A minibinder for an arginine-rich, small-residue surface on an antitoxin domain

The target is an Xre/MbcA/ParS-like toxin-binding domain-containing protein from Sphingomonas, an antitoxin of the kind that neutralizes a partner toxin in bacteria. The chosen site poses a mixed chemical problem. Much of it is apolar but shallow in character, lined with alanine, valine and proline, which offer little for a side chain to hold. Around these lie several arginines, whose positive charges need acidic partners, and a glutamate that needs a basic one. A binder must fill the apolar part without losing the charge pairs. The structures and binding effects described here were all computed; none was measured in a laboratory.

Target sequence: MRARLLVGAQLVGWTGWHVRGNRRPVMSIEARRAVTTPAVRVFRGISKAWRLDVREEVRLLGLPRPVWSEIARGSPQALTTEALRRIAFLAGVFEAINTLFPPERADAWMRAPNAAPMFGGRSALDLMVETGPPGVRAVRLYLQGELYG
Starting binder sequence: MRERLERFLEKLRREGPASATDEDYLDLAEALDELARRPDDREARGNGFDILEYILDGGSSAFPSPEAAEKALRSVIRSFRRR

Predicted complex (target, then binder):
């Protein structure tokens, strides 16, 4: 049976599961702290590899600089759910590009101007820093096509 | 660890990404922490963070299909084989 179902706010196709904002329950602070540890470790590694400065870091994470500074120094403070989501996106990009190319080529690709229409002459890194999550998602999807296609 | 992640995979298949509980996030956090420390296993590490995005975002962004998400989580589970 095809569900154009009406449970009021249902939604795209008929999957209540995939509806944005249909998540219950929300992650507890304990769970966020637990995920924050590996997330920060991975992001610090990405930052080192791409030679990010602090301005680029906070733009990519969507965090105020003081908040990021405390967490980077080892504060037990949990990242926000949004920052965790952004790190997961960035980890996907990082692992994908480094799967496709040796490290030096991967780093070069991230900063090289790219004429493909979605980049418009910007590098992938510039696109991600300038546009935030939409840009990171676009780069991830581009690379995902190379990995899964 | 592997057994807990297999239980999580079955739950995702049956109930979707919105079904994740704190216990599932804690299990995933432990797996991600191990993967983040490995010098290798780049594919499994990427898949692990893609699964995190999948459950945080309600299922749409990291994968072209639910089957791809299941395959990615199986990849993570396999990385803990023999360990």
């Amino acid at each position: 049976m095809r569900a154009r179902l009406l449970v009021g706010a249902q939604l795209v196709g008929w999957t209540g599961w995939h509806v944005r904002g249909n998540r219950r329950p929300v992650m507890s602070i304990e769970a966020r702290r637990a995920v924050t540890t590996p997330a920060v470790r991975v992001f610090r590694g990405i930052s080192k590899a791409w030679r990010l400065d602090v301005r680029e870091e906070v733009r990519l994470l969507g965090l105020p600089r003081p908040v990021w500074s405390e967490i980077a120094r080892g504060s037990p403070q949990a990242l926000t759910t949004e920052a965790l989501r952004r790190i997961a996106f960035l980890a996907g990009v990082f692992e994908a590009i480094n799967t496709l190319f040796p490290p030096e080529r991967a780093d070069a690709w991230m900063r090289a101007p790219n004429a493909a229409p979605m980049f418009g002459g910007r590098s992938a890194l510039d696109l991600m820093v300038e546009t935030g999550p939409p840009g990171v998602r676009a780069v991830r999807l581009y690379l995902q096509g190379e990995l899964y296609g | 660890m592997r057994e807990r992640l297999e239980r999580f995979l079955e739950k995702l298949r049956r109930e979707g990404p919105a079904s994740a509980t704190d216990e599932d996030y804690l299990d995933l956090a432990e797996a991600l922490d191990e993967l983040a420390r490995r010098p290798d296993d780049r594919e499994a590490r990427g898949n692990g963070f893609d699964i995190l995005e999948y459950i945080l975002d309600g299922g749409s962004s990291a994968f072209p299909s639910p089957e791809a998400a299941e395959k990615a989580l199986r990849s993570v589970i396999r990385s803990f084989r023999r360990r």

The starting binder was an 83-residue helical minibinder that met the site mainly through its second and third helices. On helix 2, Asp22 hydrogen-bonded to the target's Ser28, Tyr25 packed on Met27, Ala29 on Ala34 and Val35, and Asp33 paired with Arg41. On helix 3, Arg42 and Arg45 both formed salt bridges with Glu95, Phe49 covered an apolar patch, and Asp50, Glu53 and Asp57 paired with Arg140, Arg137 and Arg85. Each variant below was built on the running best, meaning the best design so far, and its swaps were kept only if it was predicted to bind better.

The first variant carried Phe49Trp. Phe49, on helix 3, packed on the target's Ala39, Val42, Ala88 and Ala91. Predicted affinity was essentially unchanged, so the starting design remained the running best. Trp49 kept all four contacts and added Pro38, but the binder's Leu32 and Asp33 lost their packing on that same proline. The larger aromatic may simply have taken over contact that its neighbors had supplied.

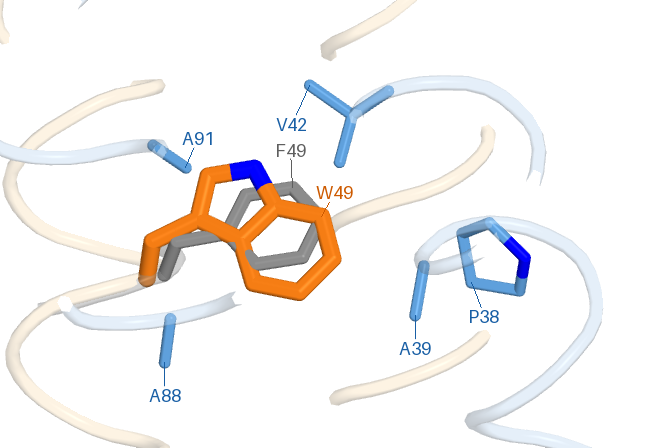
Phe49Trp, with the old side chain in gray, the new one in orange and the target's Pro38, Ala39, Val42, Ala88 and Ala91 in blue. Here and below, any dashes link polar atoms that lie close in one sampled model; the discussion ignores those that don't recur across predictions.

Next came Arg42Pro, near the start of helix 3. Arg42 packed on the target's Glu95 and Asn98 and formed a salt bridge with Glu95. Predicted affinity decreased sharply. Pro42 made only slight contact with Glu95, and the binder shifted on the target. Proline has no charge to offer a glutamate, which probably accounts for much of the loss.

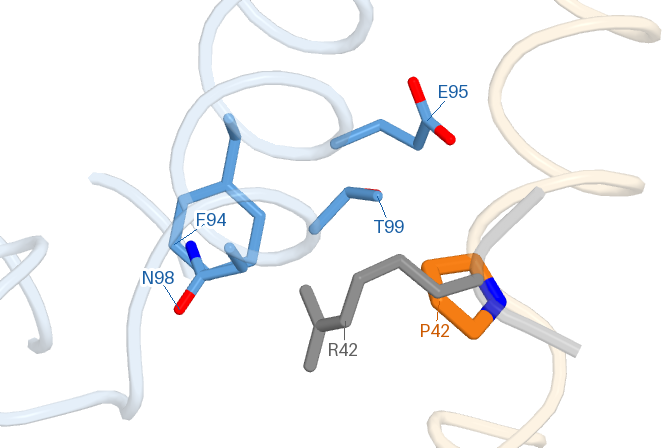
Arg42Pro, shown with the target's Phe94, Glu95, Asn98 and Thr99.

Leu32Met changed a helix 2 residue that packed on the target's Pro38. This swap was predicted to impair binding severely. Met32 still packed on Pro38, so the local contact does not explain the result. Elsewhere, however, Arg42 and Arg45 both lost their salt bridges with Glu95, and Ser61 lost its hydrogen bond to Arg137. Those polar losses are the likelier cause, though why this swap should bring them about is unclear.

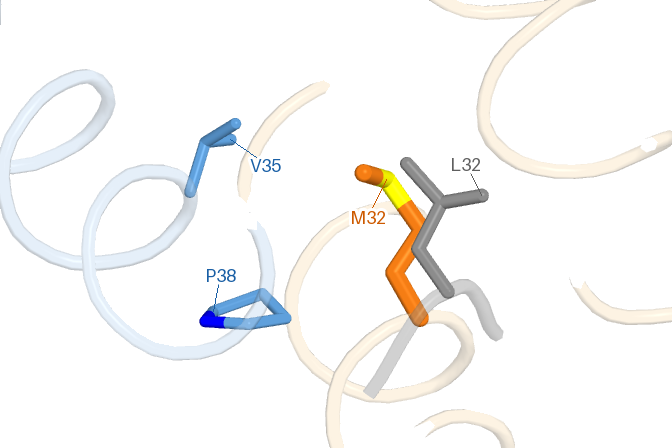
Leu32Met, shown with the target's Val35 and Pro38.

Phe63Asn altered a loop residue after helix 3 that had no steady contact with the target. Again the predicted loss of affinity was large. Asn63 only grazed the target's Arg137, the binder's pose moved, and Arg45 lost its salt bridge with Glu95. Exchanging an apolar aromatic for a small polar side chain may have unsettled this end of the binder, but the contacts alone do not settle the matter.

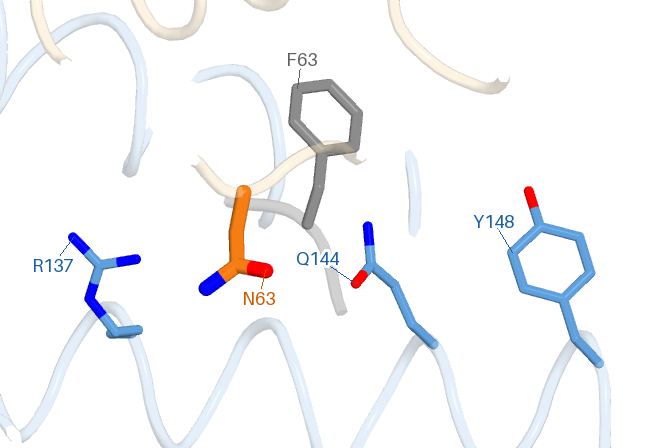
Phe63Asn, shown with the target's Arg137, Gln144 and Tyr148.

Leu26Tyr turned to helix 2, where Leu26 lay lightly against the target's Glu30, Ala31 and Ala34. Predicted affinity decreased plainly. Tyr26 packed on Glu30 and Ala34, yet the pose shifted, and the binder lost Asp22's hydrogen bond to the Ser28 backbone, Arg45's salt bridge with Glu95 and Ser61's hydrogen bond to Arg137. The bulkier side chain was probably too large to fit without displacing its surroundings.

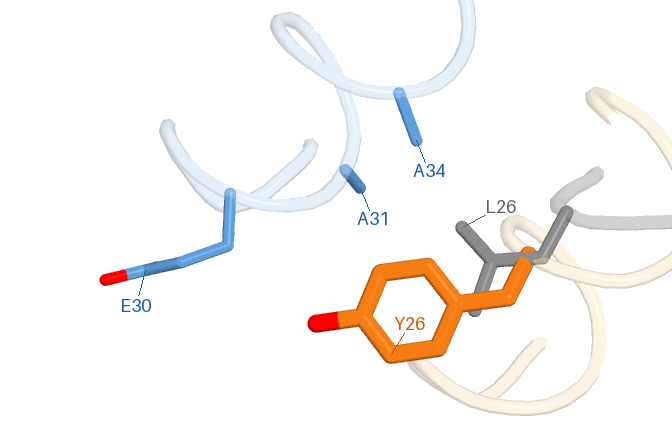
Leu26Tyr, shown with the target's Glu30, Ala31 and Ala34.

Leu26Ile tried a different apolar side chain at the same position, again replacing leucine's light contact with Glu30, Ala31 and Ala34. This variant was predicted to improve binding, and Ile26 entered the running best. Ile26 packed more firmly on Glu30 and Ala31, and the binder's Asp22 also came to pack on Ala31. Isoleucine has the same size as leucine but a different branching, which may have suited the small alanine better.

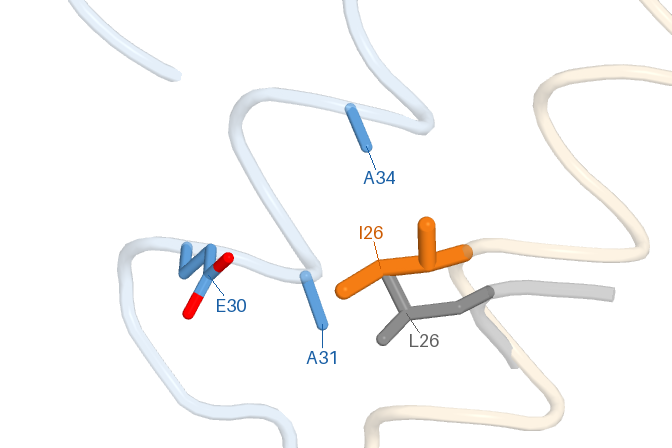
Leu26Ile, shown with the target's Glu30, Ala31 and Ala34.

The following variant joined Pro39Gly to Phe49Trp. Pro39, in the loop between helices 2 and 3, had no steady target contact; Phe49 packed on Pro38, Ala39, Val42, Ala88 and Ala91. Predicted affinity increased, and both swaps were carried forward. Gly39 still touched nothing steadily, and Trp49 packed on the same five residues, while the binder's Ala36 and Arg37 gave up their contacts with Arg41. Glycine's flexibility may have helped the loop accommodate the tryptophan, but Pro39Gly was never tried alone, so the gain belongs to the pair.

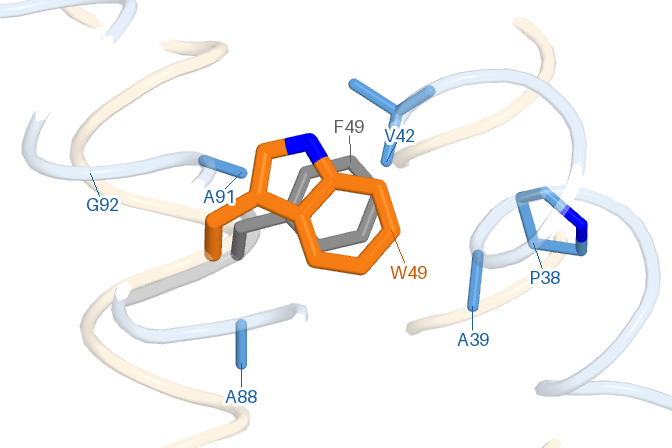
Phe49Trp in the variant that also carried Pro39Gly, shown with the target's Pro38, Ala39, Val42, Ala88, Ala91 and Gly92.

Tyr25Trp enlarged a helix 2 aromatic that packed on the target's Met27. The swap was predicted to impair binding. Trp25 reached Pro25 and Ala31 as well as Met27, but the pose shifted; Asp22 lost its hydrogen bond to the Ser28 backbone, and both Asp22 and Ile26 lost their packing on Ala31. The extra bulk seems to have gained contact at its neighbors' expense.

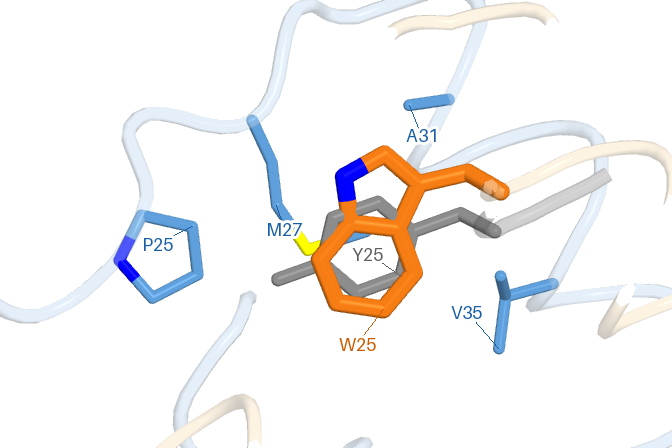
Tyr25Trp, with the old binder laid onto the new pose, shown with the target's Pro25, Met27, Ala31 and Val35.

Tyr25His tested a smaller, more polar ring in the same place against Met27. Here too predicted affinity decreased. His25 still packed on Met27, and Asp57 gained a salt bridge with the target's Arg24, but Leu52 no longer packed on Val35. A more polar ring is probably a poorer partner than tyrosine for the largely apolar methionine.

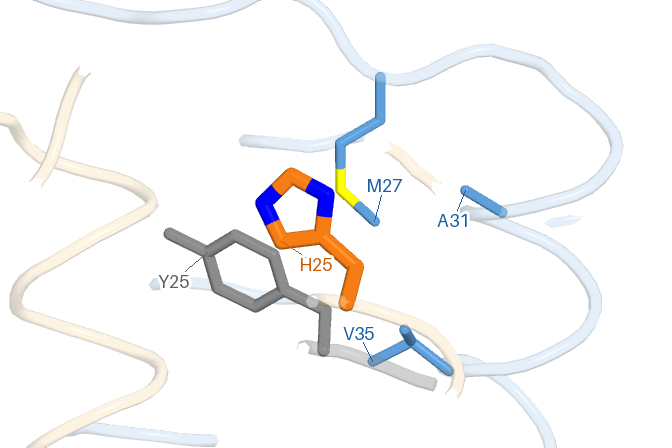
Tyr25His, shown with the target's Met27, Ala31 and Val35.

Asp33Ala removed a helix 2 acid that packed on the target's Pro38 and formed a salt bridge with Arg41. Predicted binding weakened greatly. Ala33 made only slight contact with Pro38, and the pose shifted. Alanine cannot pair with an arginine, so the lost charge is the natural suspect.

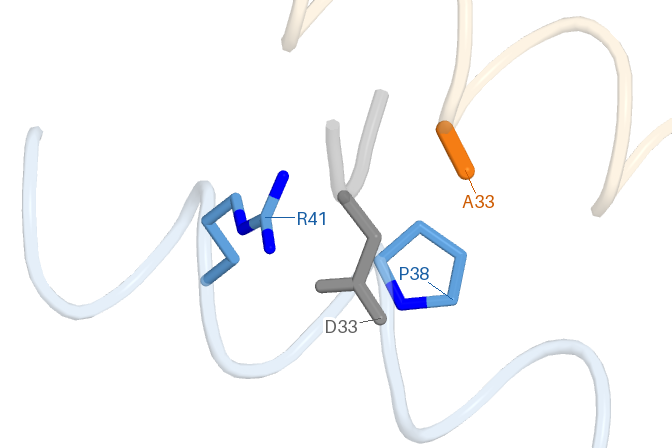
Asp33Ala, shown with the target's Pro38 and Arg41.

Ile26Asn/Arg42Tyr changed both helices. Ile26 packed on the target's Ala31; Arg42 packed on Glu95, Asn98 and Thr99 and held its salt bridge with Glu95. The pair was predicted to impair binding badly. Asn26 made only loose contact, while Tyr42 kept packing on Glu95 and Asn98 without the salt bridge. Asp22 also lost its hydrogen bond to the Ser28 backbone. Polarity at 26 and missing charge at 42 could both have contributed, and the variant cannot separate them.

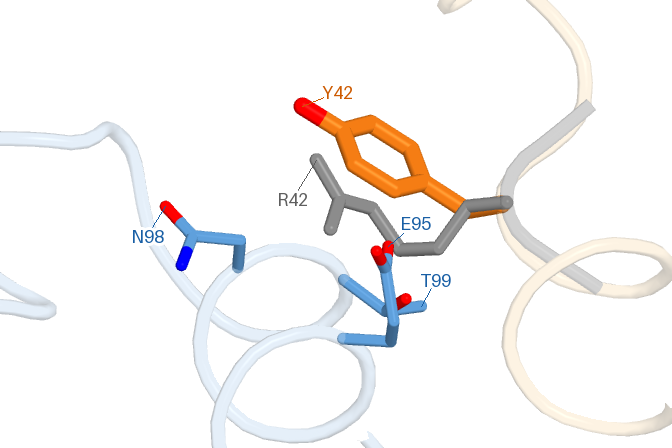
Arg42Tyr in the variant that also carried Ile26Asn, with the old binder laid onto the new pose, shown with the target's Glu95, Asn98 and Thr99.

Ala62Gly changed a loop residue lying lightly against the target's Arg137, Arg140 and Leu141. Predicted affinity increased, and Gly62 joined the running best. Gly62 itself kept only a faint contact with Arg137, but the neighboring Phe63 now packed on Arg140 and Leu141. The smaller, more flexible residue may have let that aromatic settle onto the target.

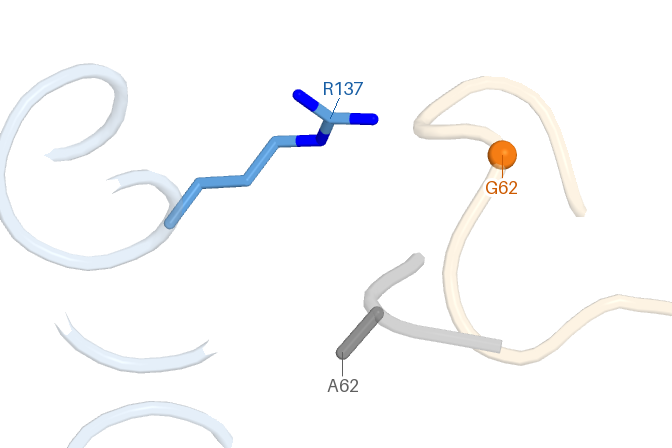
Ala62Gly, with the old binder laid onto the new pose, shown with the target's Arg137.

Arg14Leu/Arg42Asn paired a helix 1 residue that had no steady target contact with the arginine that packed on Glu95, Asn98 and Thr99 and was salt-bridged to Glu95. Predicted affinity fell steeply. Leu14 still touched nothing steadily; Asn42 packed on Glu95 alone, and the pose shifted. Asparagine is polar but uncharged, so the lost salt bridge is a likely contributor, though the effect of Arg14Leu was not isolated.

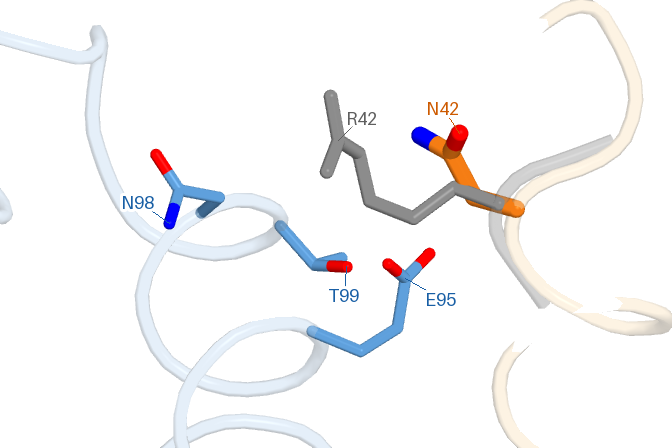
Arg42Asn in the variant that also carried Arg14Leu, shown with the target's Glu95, Asn98 and Thr99.

Ala20Gly lay in the loop before helix 2, away from any steady target contact. The swap was predicted to impair binding by a wide margin. Gly20 made no contact either, but the pose moved: Asp22 lost its packing on Ser28, Trp49 on Pro38 and Leu52 on Val35. Added flexibility just ahead of helix 2 may have loosened its placement, an effect that direct contacts cannot show.

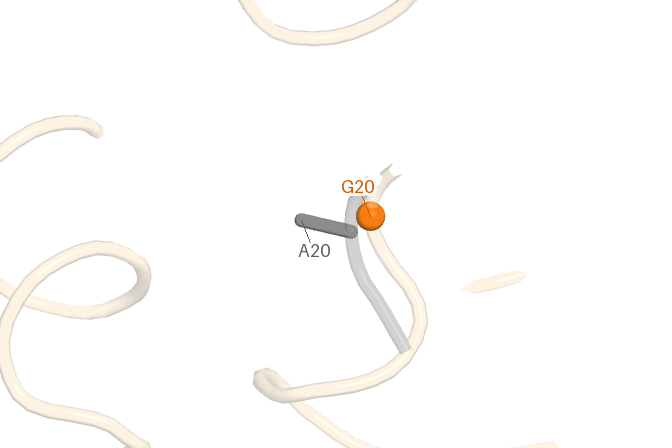
Ala20Gly, where no target residue lies close enough to be drawn.

Arg45Phe replaced a helix 3 residue that packed on the target's Glu95 and formed a salt bridge with it. The result was a large predicted loss of affinity. Phe45 packed on Val42 instead, the pose shifted, and contacts by Ser61 and Phe63 at the far end of the interface disappeared. The new apolar contact evidently did not make up for the missing charge pair.

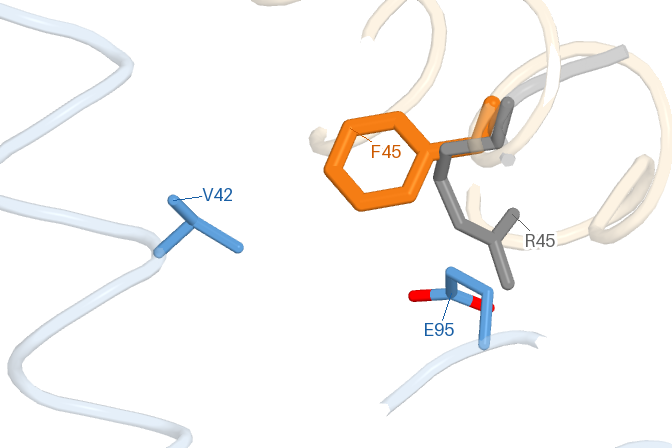
Arg45Phe, shown with the target's Val42 and Glu95.

Tyr25Leu/Arg42Pro combined a swap at the tyrosine packed on Met27 with one at the arginine bound to Glu95 and packed on Asn98 and Thr99. Predicted affinity dropped heavily. Leu25 still packed on Met27, but Pro42 scarcely met Glu95, the pose shifted, and Ser61 and Phe63 lost their contacts. The absent positive charge at 42 fits this outcome; the share due to Leu25 is unknown.

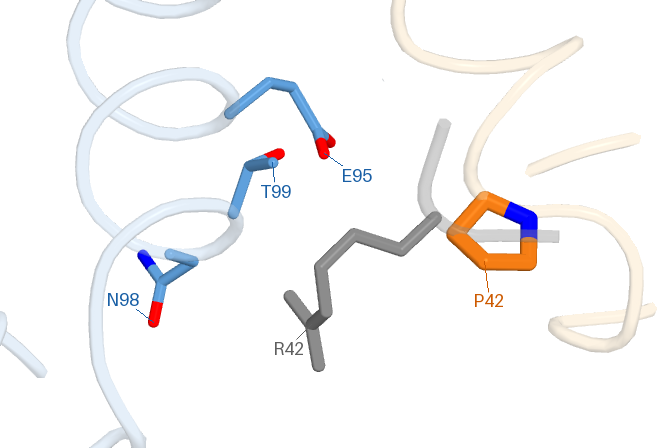
Arg42Pro in the variant that also carried Tyr25Leu, shown with the target's Glu95, Asn98 and Thr99.

Asp33Asn kept the shape of the helix 2 acid but removed its charge; Asp33 packed on the target's Pro38 and paired with Arg41. Binding was predicted to be plainly weaker, though not by as much as with alanine. Asn33 still packed on Pro38 and hydrogen-bonded to Arg41. A neutral hydrogen bond is probably only a partial substitute for a salt bridge.

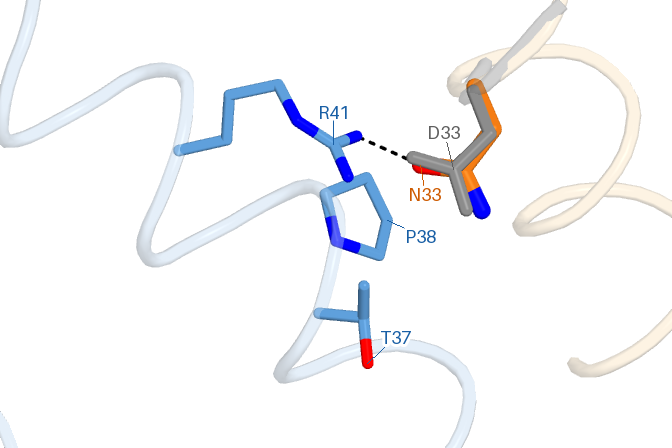
Asp33Asn, shown with the target's Thr37, Pro38 and Arg41.

Arg42Glu/Leu52Val reversed the charge at 42, where arginine packed on Glu95, Asn98 and Thr99 and formed its salt bridge, and trimmed Leu52, which packed on Val35 and Ala88. The pair was predicted to impair binding drastically. Glu42 and Val52 kept only slight contacts, the pose shifted, and Arg45 lost its own salt bridge with Glu95. Setting one glutamate near another is expected to repel, but the smaller side chain at 52 may also have cost something.

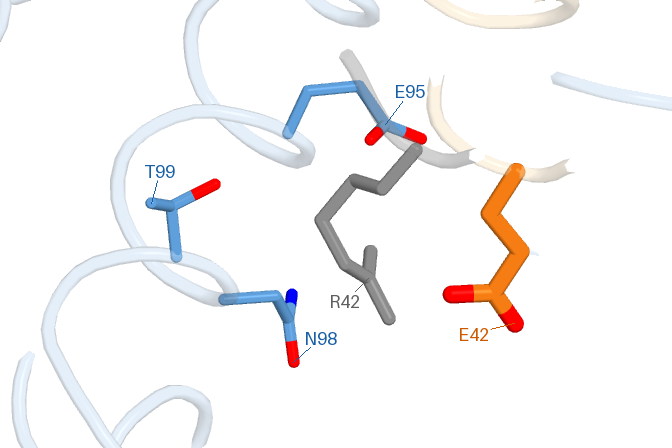
Arg42Glu in the variant that also carried Leu52Val, shown with the target's Glu95, Asn98 and Thr99.

The overall best was therefore the running best set by Ala62Gly, which carried Leu26Ile, Pro39Gly, Phe49Trp and Ala62Gly. Its predicted affinity was far higher than that of the starting design, and its modelled pose was a confident one.

Final binder sequence: MRERLERFLEKLRREGPASATDEDYIDLAEALDELARRGDDREARGNGWDILEYILDGGSSGFPSPEAAEKALRSVIRSFRRR

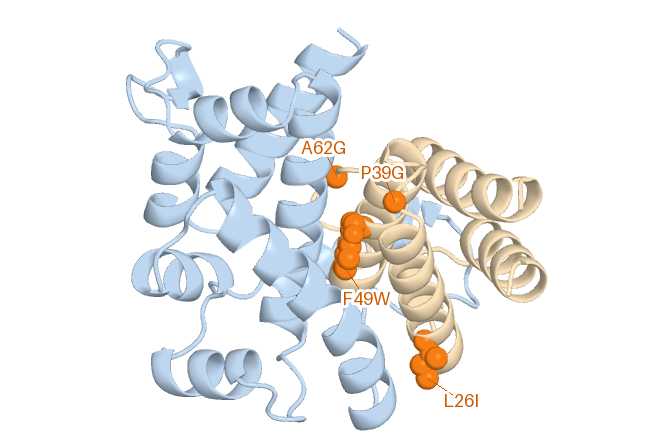
The whole final complex, with the target in pale blue, the binder in pale orange and the side chains that differ from the start as orange spheres.

Taken together, the predictions favor a binder that keeps its charges matched and fits its apolar side chains to a surface of small residues. Positions 42 and 45 should stay arginine, facing the target's Glu95: every variant that lost either one was predicted to be far worse, although most swaps at 42 came with a partner. Position 33 wants an acid for Arg41, with asparagine a weaker stand-in and alanine weaker still. Asp50 and Asp57, which pair with Arg140 and Arg85, follow the same logic but were not tested.

Among the apolar positions, 26 favors isoleucine against Ala31, and tyrosine was predicted to be too much there. Position 25 favors tyrosine on Met27 over tryptophan or histidine. Position 49 accepts a broad aromatic over Pro38, Ala39, Val42, Ala88 and Ala91, with tryptophan showing a benefit only alongside Gly39. Leu32 is best left alone, even though its contacts do not show why.

Loops call for case-by-case judgment. Glycine was predicted to help at 62, where Phe63 then packed on the target, but to do serious harm at 20. What to avoid, above all, is trading a charge pair for apolar contact, or adding bulk that pushes neighboring residues off the target.